Side-chain changes in an antibody Fv against a Rhodococcus protein

The target is an integration host factor-like helix-two turn-helix domain-containing protein from Rhodococcus.

Target sequence: MPDLSAEQRADARRVALEARTVRARALTEISAGRWTVPRLLAAAQAERALARTKVEAVLRALPGVGPVGSRVLLARAGIAENRRVGALTERQRRSLTEITEYPIRWRSDRIG

Starting Fv, numbered sequentially along each chain: VH: QVQLLQSGAELVRPGASVTLSCKASGYTFTSYAIHWVKQTPVRGLDWIGAFLIFFGASASNQKVKGRAILTADKSSSTAYMELRSLTSEDSAVYYCTRSEGGQGLDVWGTGTTVTVSS VL: DVLMTQTPLSLPVSLGGQASISCRSSQSLLGSDGNNYLEWYLQKPGQSPKLLIYKASNRASGVPDRFSGSGSGTDFTLKISRVETEDLGVYYCFQDLQIPLTFGGGTKLEIK

Structure prediction before any mutation:
Amino acid sequence: MPDLSAEQRADARRVALEARTVRARALTEISAGRWTVPRLLAAAQAERALARTKVEAVLRALPGVGPVGSRVLLARAGIAENRRVGALTERQRRSLTEITEYPIRWRSDRIG
Amino acid sequence: QVQLLQSGAELVRPGASVTLSCKASGYTFTSYAIHWVKQTPVRGLDWIGAFLIFFGASASNQKVKGRAILTADKSSSTAYMELRSLTSEDSAVYYCTRSEGGQGLDVWGTGTTVTVSS
Amino acid sequence: DVLMTQTPLSLPVSLGGQASISCRSSQSLLGSDGNNYLEWYLQKPGQSPKLLIYKASNRASGVPDRFSGSGSGTDFTLKISRVETEDLGVYYCFQDLQIPLTFGGGTKLEIK
Repeated sequence: MPDLSAEQRADARRVALEARTVRARALTEISAGRWTVPRLLAAAQAERALARTKVEAVLRALPGVGPVGSRVLLARAGIAENRRVGALTERQRRSLTEITEYPIRWRSDRIG
Repeated sequence: QVQLLQSGAELVRPGASVTLSCKASGYTFTSYAIHWVKQTPVRGLDWIGAFLIFFGASASNQKVKGRAILTADKSSSTAYMELRSLTSEDSAVYYCTRSEGGQGLDVWGTGTTVTVSS
Repeated sequence: DVLMTQTPLSLPVSLGGQASISCRSSQSLLGSDGNNYLEWYLQKPGQSPKLLIYKASNRASGVPDRFSGSGSGTDFTLKISRVETEDLGVYYCFQDLQIPLTFGGGTKLEIK
């Protein structure tokens, strides 16, 4: 690749800003309860900005989930802490869907 | 009004187990995590663990070596901590407290005193 | 574990005076979202701890504006202007970023 022009550098900055905006909007939709995690995973198939989003960031957008909570949920789903949405295996996508869509599965574990 | 009501004082023998309860009222129980915190005069405040009610998932301090079991009962809005294999070092006041995730432990229970003695 | 070091251990103050309490962490408390996960609590004699500040600088509901938190990374400060008798007790800093979550050793605020 030859030297980047000032125009090419300006275009790169604009694309980066657009990506951050797309990501921020999707996370806001999760926080507001208007998007589900599976919906974000599906949108990421057509949206590179979402595919490059860390799964940790998606989980932390859920109500009641902070930095510690997201690590707990990632461990339960078998997902590495730095894994990006686009890098999830199908098994990991299914596990994440189950954890986020069926949140009250702990009931049977407490009947002892 | 938002409250966390804890069970009364416990006197137990070394080697036994104790289960502490924390009943929530005045808010949507499943929307918060419940944390457990130990207090002694010497060591001050020590975090024991957290239970993410909505997800049925927990984490705990390795210093309790898996002896702390965190659970909850959604139908009664009550969180529980079972502490096993008690020693005199477990004598303390134990608090439950709630968290909305990264926005602080905003409501605390009144504490339960546990005394472990022979 | 993240070590939380508070200074001073004891802080005598005149009523109406100012108080400043330092908390230093052995690791950065700056989360991936740009927030510092540092909290301040007050425990009055015979009472449970009460949340004062979260995310380093946000006052909890009902906390007077004479309490202010500042700092980032590893170095944080709680300031109290116009100290009142209801402010007396033990102040704790707390990090909510890394498991295990950890408290500082406490600072006792007392009248000169």

All structures and binding effects described here were inferred by computation, not observed in experiments.

Design 1. Heavy G101L + light D96S + light Q98Y was far inferior to the starting template by the score. Heavy G101 had lain lightly against the target's G64–G66 loop, light D96 had grazed target P67 and V68, and light Q98 had hydrogen-bonded to target R71. The variant could not be placed reliably. Crowding at the loop or loss of that bond may have contributed.

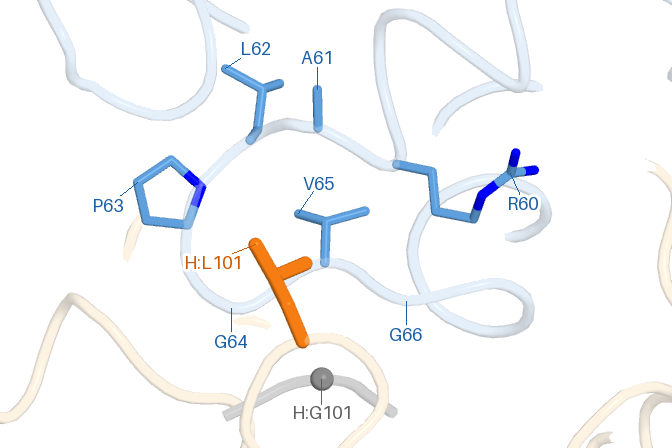
Heavy G101L beside target R60–G66, with the old side chain in gray, the new one in orange and target residues in blue. Throughout, dashed lines are the polar contacts of just the one model drawn; only those that persist from model to model count as bonds in the text.

Design 2. Light L101S was expected to be a stronger binder and became the template. Leucine had rested against target V68, which the smaller serine only brushed. Elsewhere, heavy K74 left target W106, and light Y37 and Q98 lost hydrogen bonds to target R60 and R71. These losses do not explain a gain, though a small residue may have suited the space better.

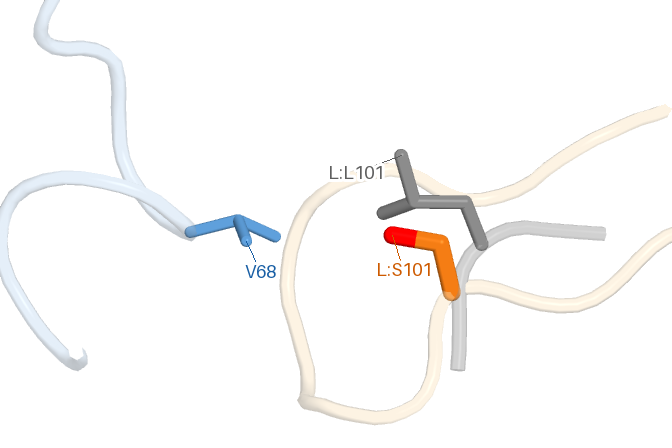
Light L101S beside target V68.

Design 3. Heavy S31N + heavy F55D + heavy G101S scored as far inferior, and no dependable pose emerged. Heavy S31 and G101 had made only slight contact with the target's P63–G66 loop, whereas heavy F55 had nestled against target L62, V65 and L73. A charged aspartate is a poor partner for such a hydrophobic patch, which made F55D a plausible but unproven cause.

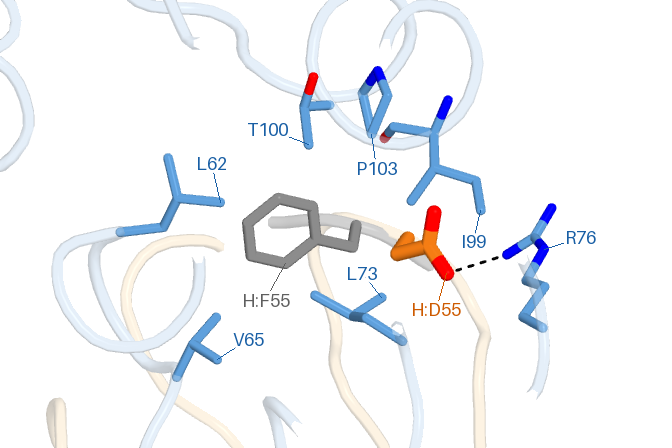
Heavy F55D with target L62, V65, L73 and neighboring residues.

Design 4. Heavy E100D left predicted binding about the same, so the template stayed. Glutamate had skimmed target G64 and V65. With the shorter aspartate, the backbone hydrogen-bonded to that of target G64, and light Y37 regained its bond to target R60. Added hydrogen bonds thus did not guarantee a better design.

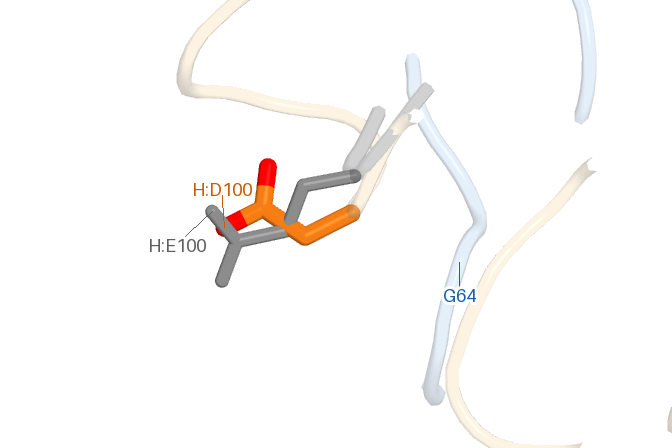
Heavy E100D beside target G64.

Design 5. Heavy Y32F + heavy G56A + heavy S99R was expected to be a weaker binder and was dropped. Heavy F32 newly grazed target G64, and heavy R99 touched it as lightly as serine had. Heavy position 56, formerly near target R76 and I104, now leaned on target I111. Heavy F51 and A72 also engaged that end of the target chain. These added contacts did not account for the decline.

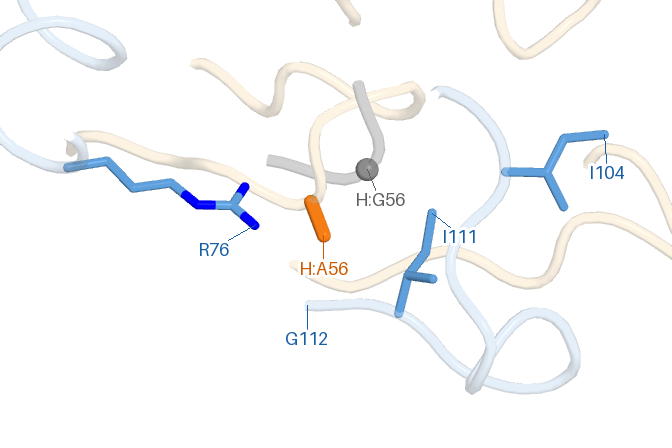
Heavy G56A with target R76, I104, I111 and G112.

Design 6. With light I99W alone, the design was far inferior by the score. Isoleucine had fitted against target V68, but tryptophan gave up that contact and only grazed target R71. Light L97 lost its backbone hydrogen bond to the same arginine. Light Q98 bonded to it instead, and heavy I53 and K74 met target W106, without compensating. The large ring apparently fitted poorly in this setting.

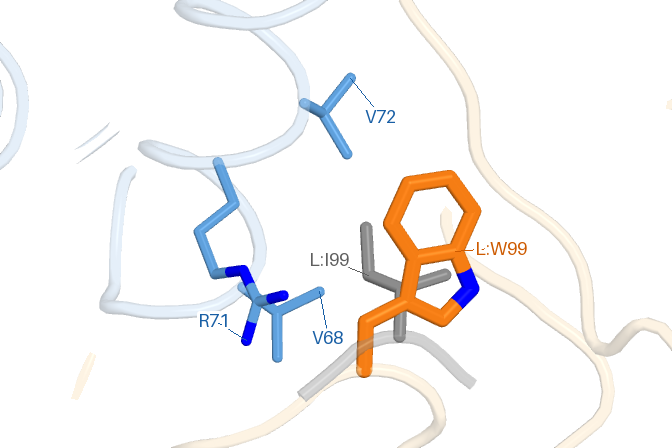
Light I99W with target V68, R71 and V72.

Design 7. Light S101Y was expected to be a much weaker binder. Serine had just reached target V68, and with tyrosine the model found no trustworthy arrangement. On an otherwise identical binder, serine ranked above leucine and far above tyrosine, suggesting little room at this position.

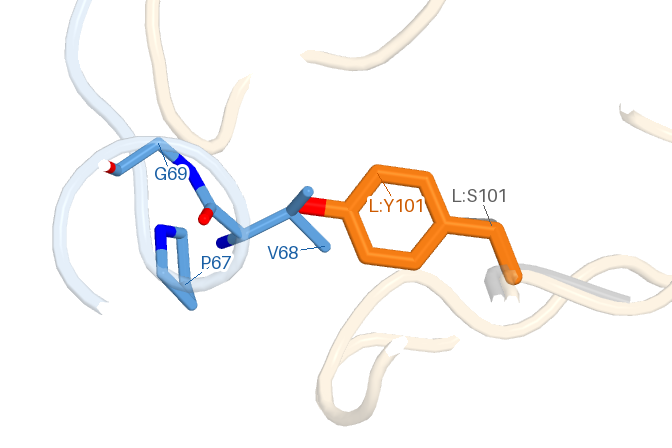
Light S101Y laid onto the earlier design's pose, with target P67, V68 and G69.

Design 8. Heavy L52Y + heavy S58T + heavy E100D was superior by the score, and all three were carried forward. Heavy L52 had contacted target G69 and L73. Tyrosine lay against target G64 and G69 and hydrogen-bonded to the G69 backbone; glycines leave the main chain accessible to a flat ring with a polar tip. Heavy positions 58 and 100 kept their slight contacts, while heavy I53 and K74 met target W106. E100D alone had been neutral, so L52Y seemed the likeliest contributor, although it was not isolated.

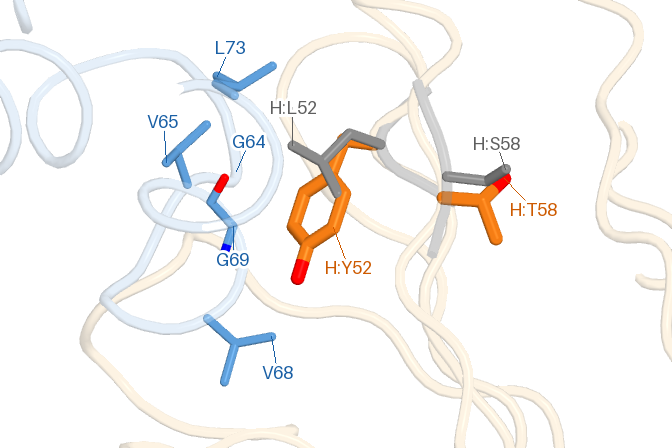
Heavy L52Y and heavy S58T with target G64, V65, V68, G69 and L73.

Design 9. Heavy T30Q made no appreciable difference to the score and was not kept. Threonine and glutamine both had only marginal contact with target P63, so the longer polar side chain presumably had little to engage.

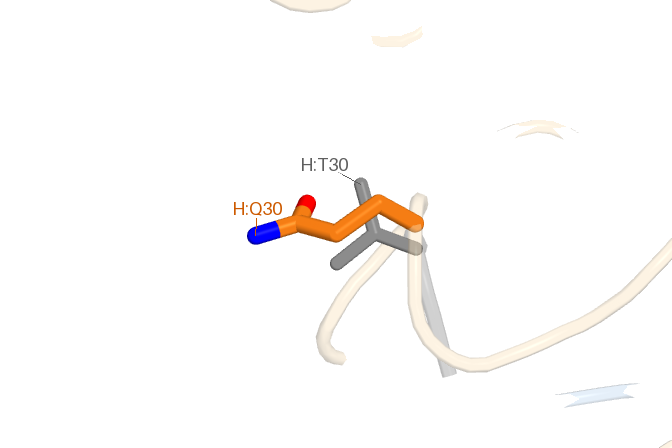
Heavy T30Q, with no target residue close enough to be drawn.

Design 10. Heavy G56Y + heavy D100M + light S32Q was expected to bind about as well as the template, which remained. Heavy position 56 went from grazing target R76 and W106 to bonding with R76 through its backbone and resting on target R105. Heavy M100 stayed peripheral, and light position 32 switched its hydrogen bond from target E56 to K54. Heavy Y52 gained target V65, but heavy I53 lost packing against target W106. Gains and losses may have cancelled.

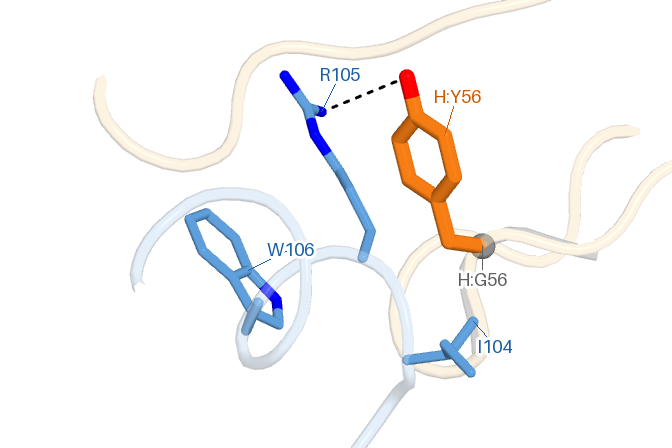
Heavy G56Y with target I104, R105 and W106.

Design 11. Heavy Y52L + heavy I53L + heavy G101Q was inferior by the score. Back as leucine, heavy position 52 contacted target G69, V72 and L73 but lost its hydrogen bond. Heavy I53 had both bonded to and rested on target W106, whereas leucine made no lasting contact. Heavy Q101 went beyond glycine's light touch, bonding to the backbone of target A61, L62 and V65. These and other new contacts apparently failed to offset the losses.

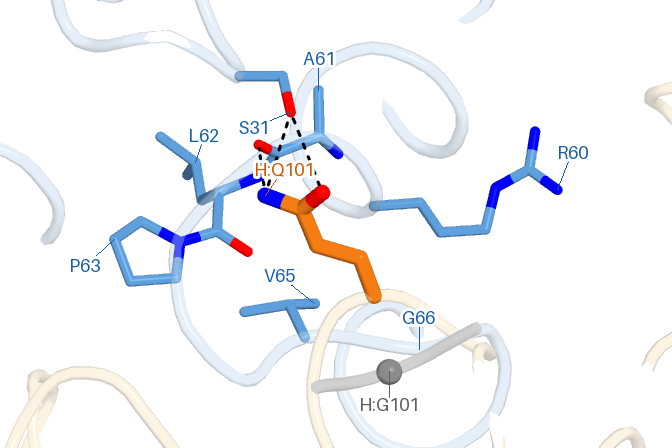
Heavy G101Q with target S31, R60–P63, V65 and G66.

Design 12. Heavy Y32F scored level with the template and was not adopted. Either ring merely brushed target G64, so the hydroxyl seemed dispensable. This hinted that the decline in design 5 came from its other changes, although the template had differed.

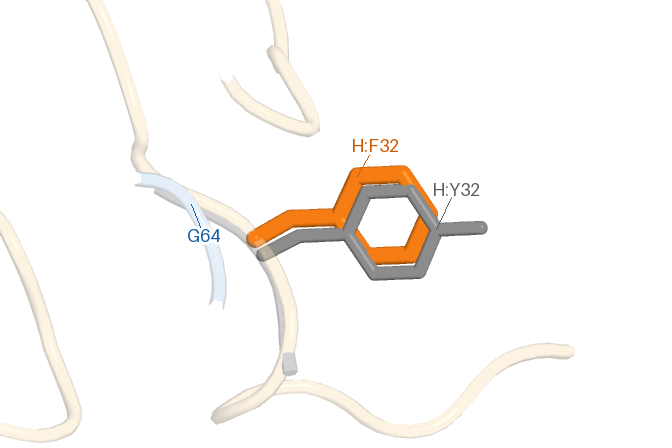
Heavy Y32F beside target G64.

Design 13. For heavy A57L, expected binding was essentially unchanged, and the template stood. Alanine had only skirted target V72, L73 and R76, while leucine settled against target V72, R76 and I104. Heavy F55, however, lost its backbone hydrogen bond to target R76, which may have offset the added packing.

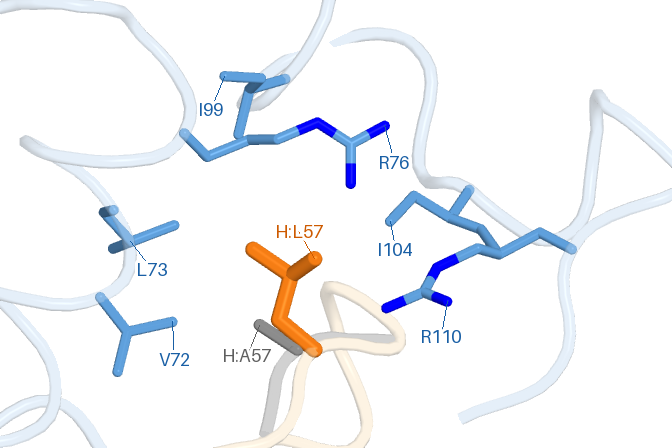
Heavy A57L with target V72, L73, R76, I99, I104 and R110.

Design 14. Heavy A57N + light G31D + light I99W was expected to be a stronger binder and became the template. The pose shifted. Heavy N57 lay against target L73, and hydrogen-bonded to target R76 and the backbone of target I99, which alanine's methyl group could not do. Light position 31, previously without steady contact, formed salt bridges with target R60 and R71, despite the like charge of target E56 nearby. Light W99 kept isoleucine's contact with target V68 and added V72. Heavy Y52, F54 and T58 gained contacts, while heavy S31, Y52 and F55 lost hydrogen bonds. No single change could be credited, but the contrast with design 6 suggested that the tryptophan's fit depended on its neighbors and the pose.

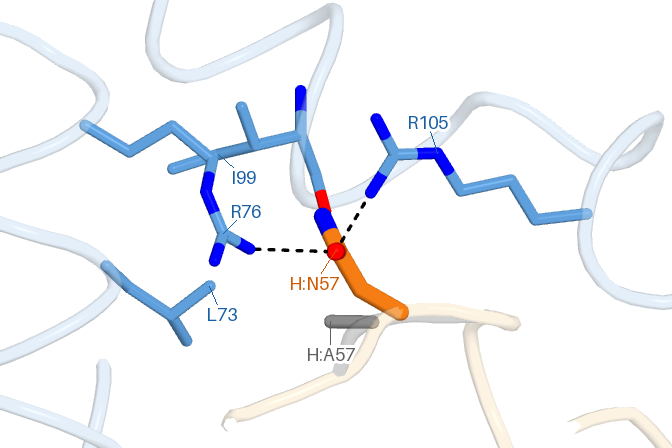
Heavy A57N, with the old binder laid onto the new pose, beside target L73, R76, I99 and R105.

Design 15. By the score, heavy A33Q + heavy F51L + light Q98H was far inferior, and its pose was uncertain. Heavy A33 had sat against target G64, heavy F51 against target W106, and light Q98 had hydrogen-bonded to target R71. Crowding the loop, removing an aromatic partner or disturbing that bond could each have mattered.

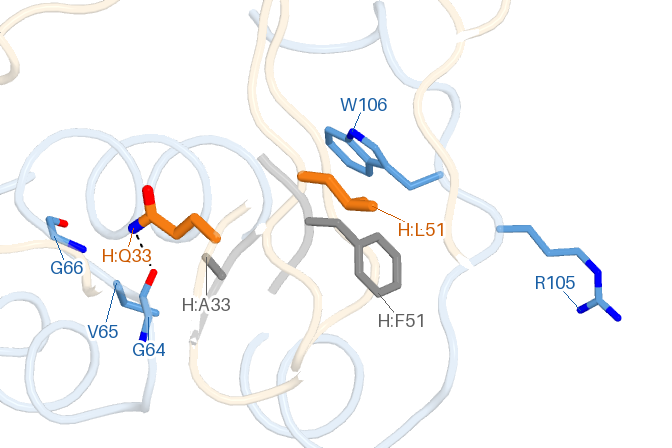
Heavy A33Q and heavy F51L with target G64–G66, R105 and W106.

Design 16. Heavy G56Q + heavy G101F + light W99T was expected to be a far weaker binder, with no reliable placement. The heavy glycines had lightly touched target Y102 and W106 (position 56) and target G64–P67 (position 101). Light W99 had covered target V68 and V72. Threonine offers much less hydrophobic surface, and phenylalanine may have crowded the loop, but these effects were not separated.

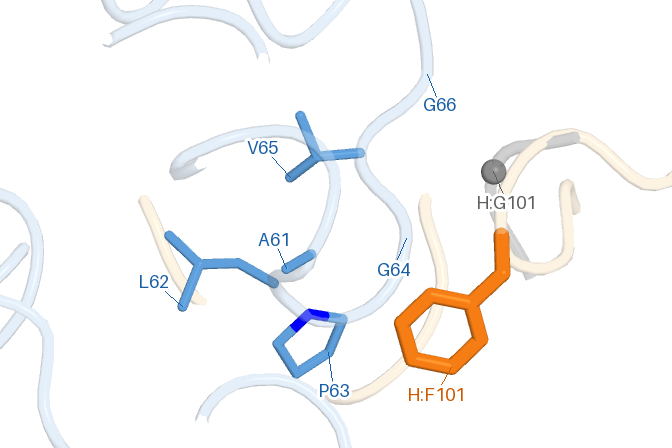
Heavy G101F beside target A61–G66.

The best was design 14, far superior to the start by the score and with a confidently predicted interface. It carried heavy L52Y + A57N + S58T + E100D and light G31D + I99W + L101S.

Its sequence: VH: QVQLLQSGAELVRPGASVTLSCKASGYTFTSYAIHWVKQTPVRGLDWIGAFYIFFGNTASNQKVKGRAILTADKSSSTAYMELRSLTSEDSAVYYCTRSDGGQGLDVWGTGTTVTVSS VL: DVLMTQTPLSLPVSLGGQASISCRSSQSLLDSDGNNYLEWYLQKPGQSPKLLIYKASNRASGVPDRFSGSGSGTDFTLKISRVETEDLGVYYCFQDLQWPSTFGGGTKLEIK

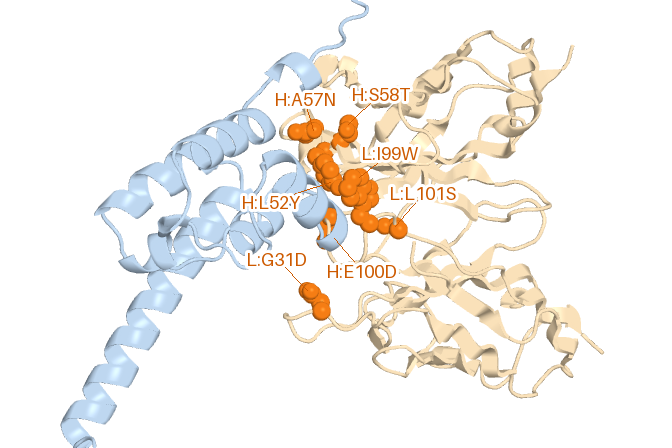
The whole final complex, with the target in pale blue, the binder in pale orange and side chains that differ from the start as orange spheres.

For this target, the predictions favored an interface carried by heavy CDR-H2 and light CDR-L1 and CDR-L3. Aromatic side chains suited the nonpolar surfaces: heavy F51 at target W106, heavy Y52 at target G64, V65 and G69, heavy F54 at target G33 and P63, and heavy F55 at target L62, V65 and L73. Light Y37 and L97 covered target P67. The target's arginines were best met by acids or hydrogen-bond acceptors: light D31 and D33 at R60, light D31 and Q98 at R71, and heavy N57 at R76.

The predictions also favored small residues at light 101 and, less certainly, at heavy 33 and 101. Every design replacing heavy G101 fared worse, though always alongside other changes. They argued against bulk at light 101 and, tentatively, against a charge at heavy 55 or replacing light Q98. Tryptophan at light 99 was favored only in combination, where it covered target V68 and V72.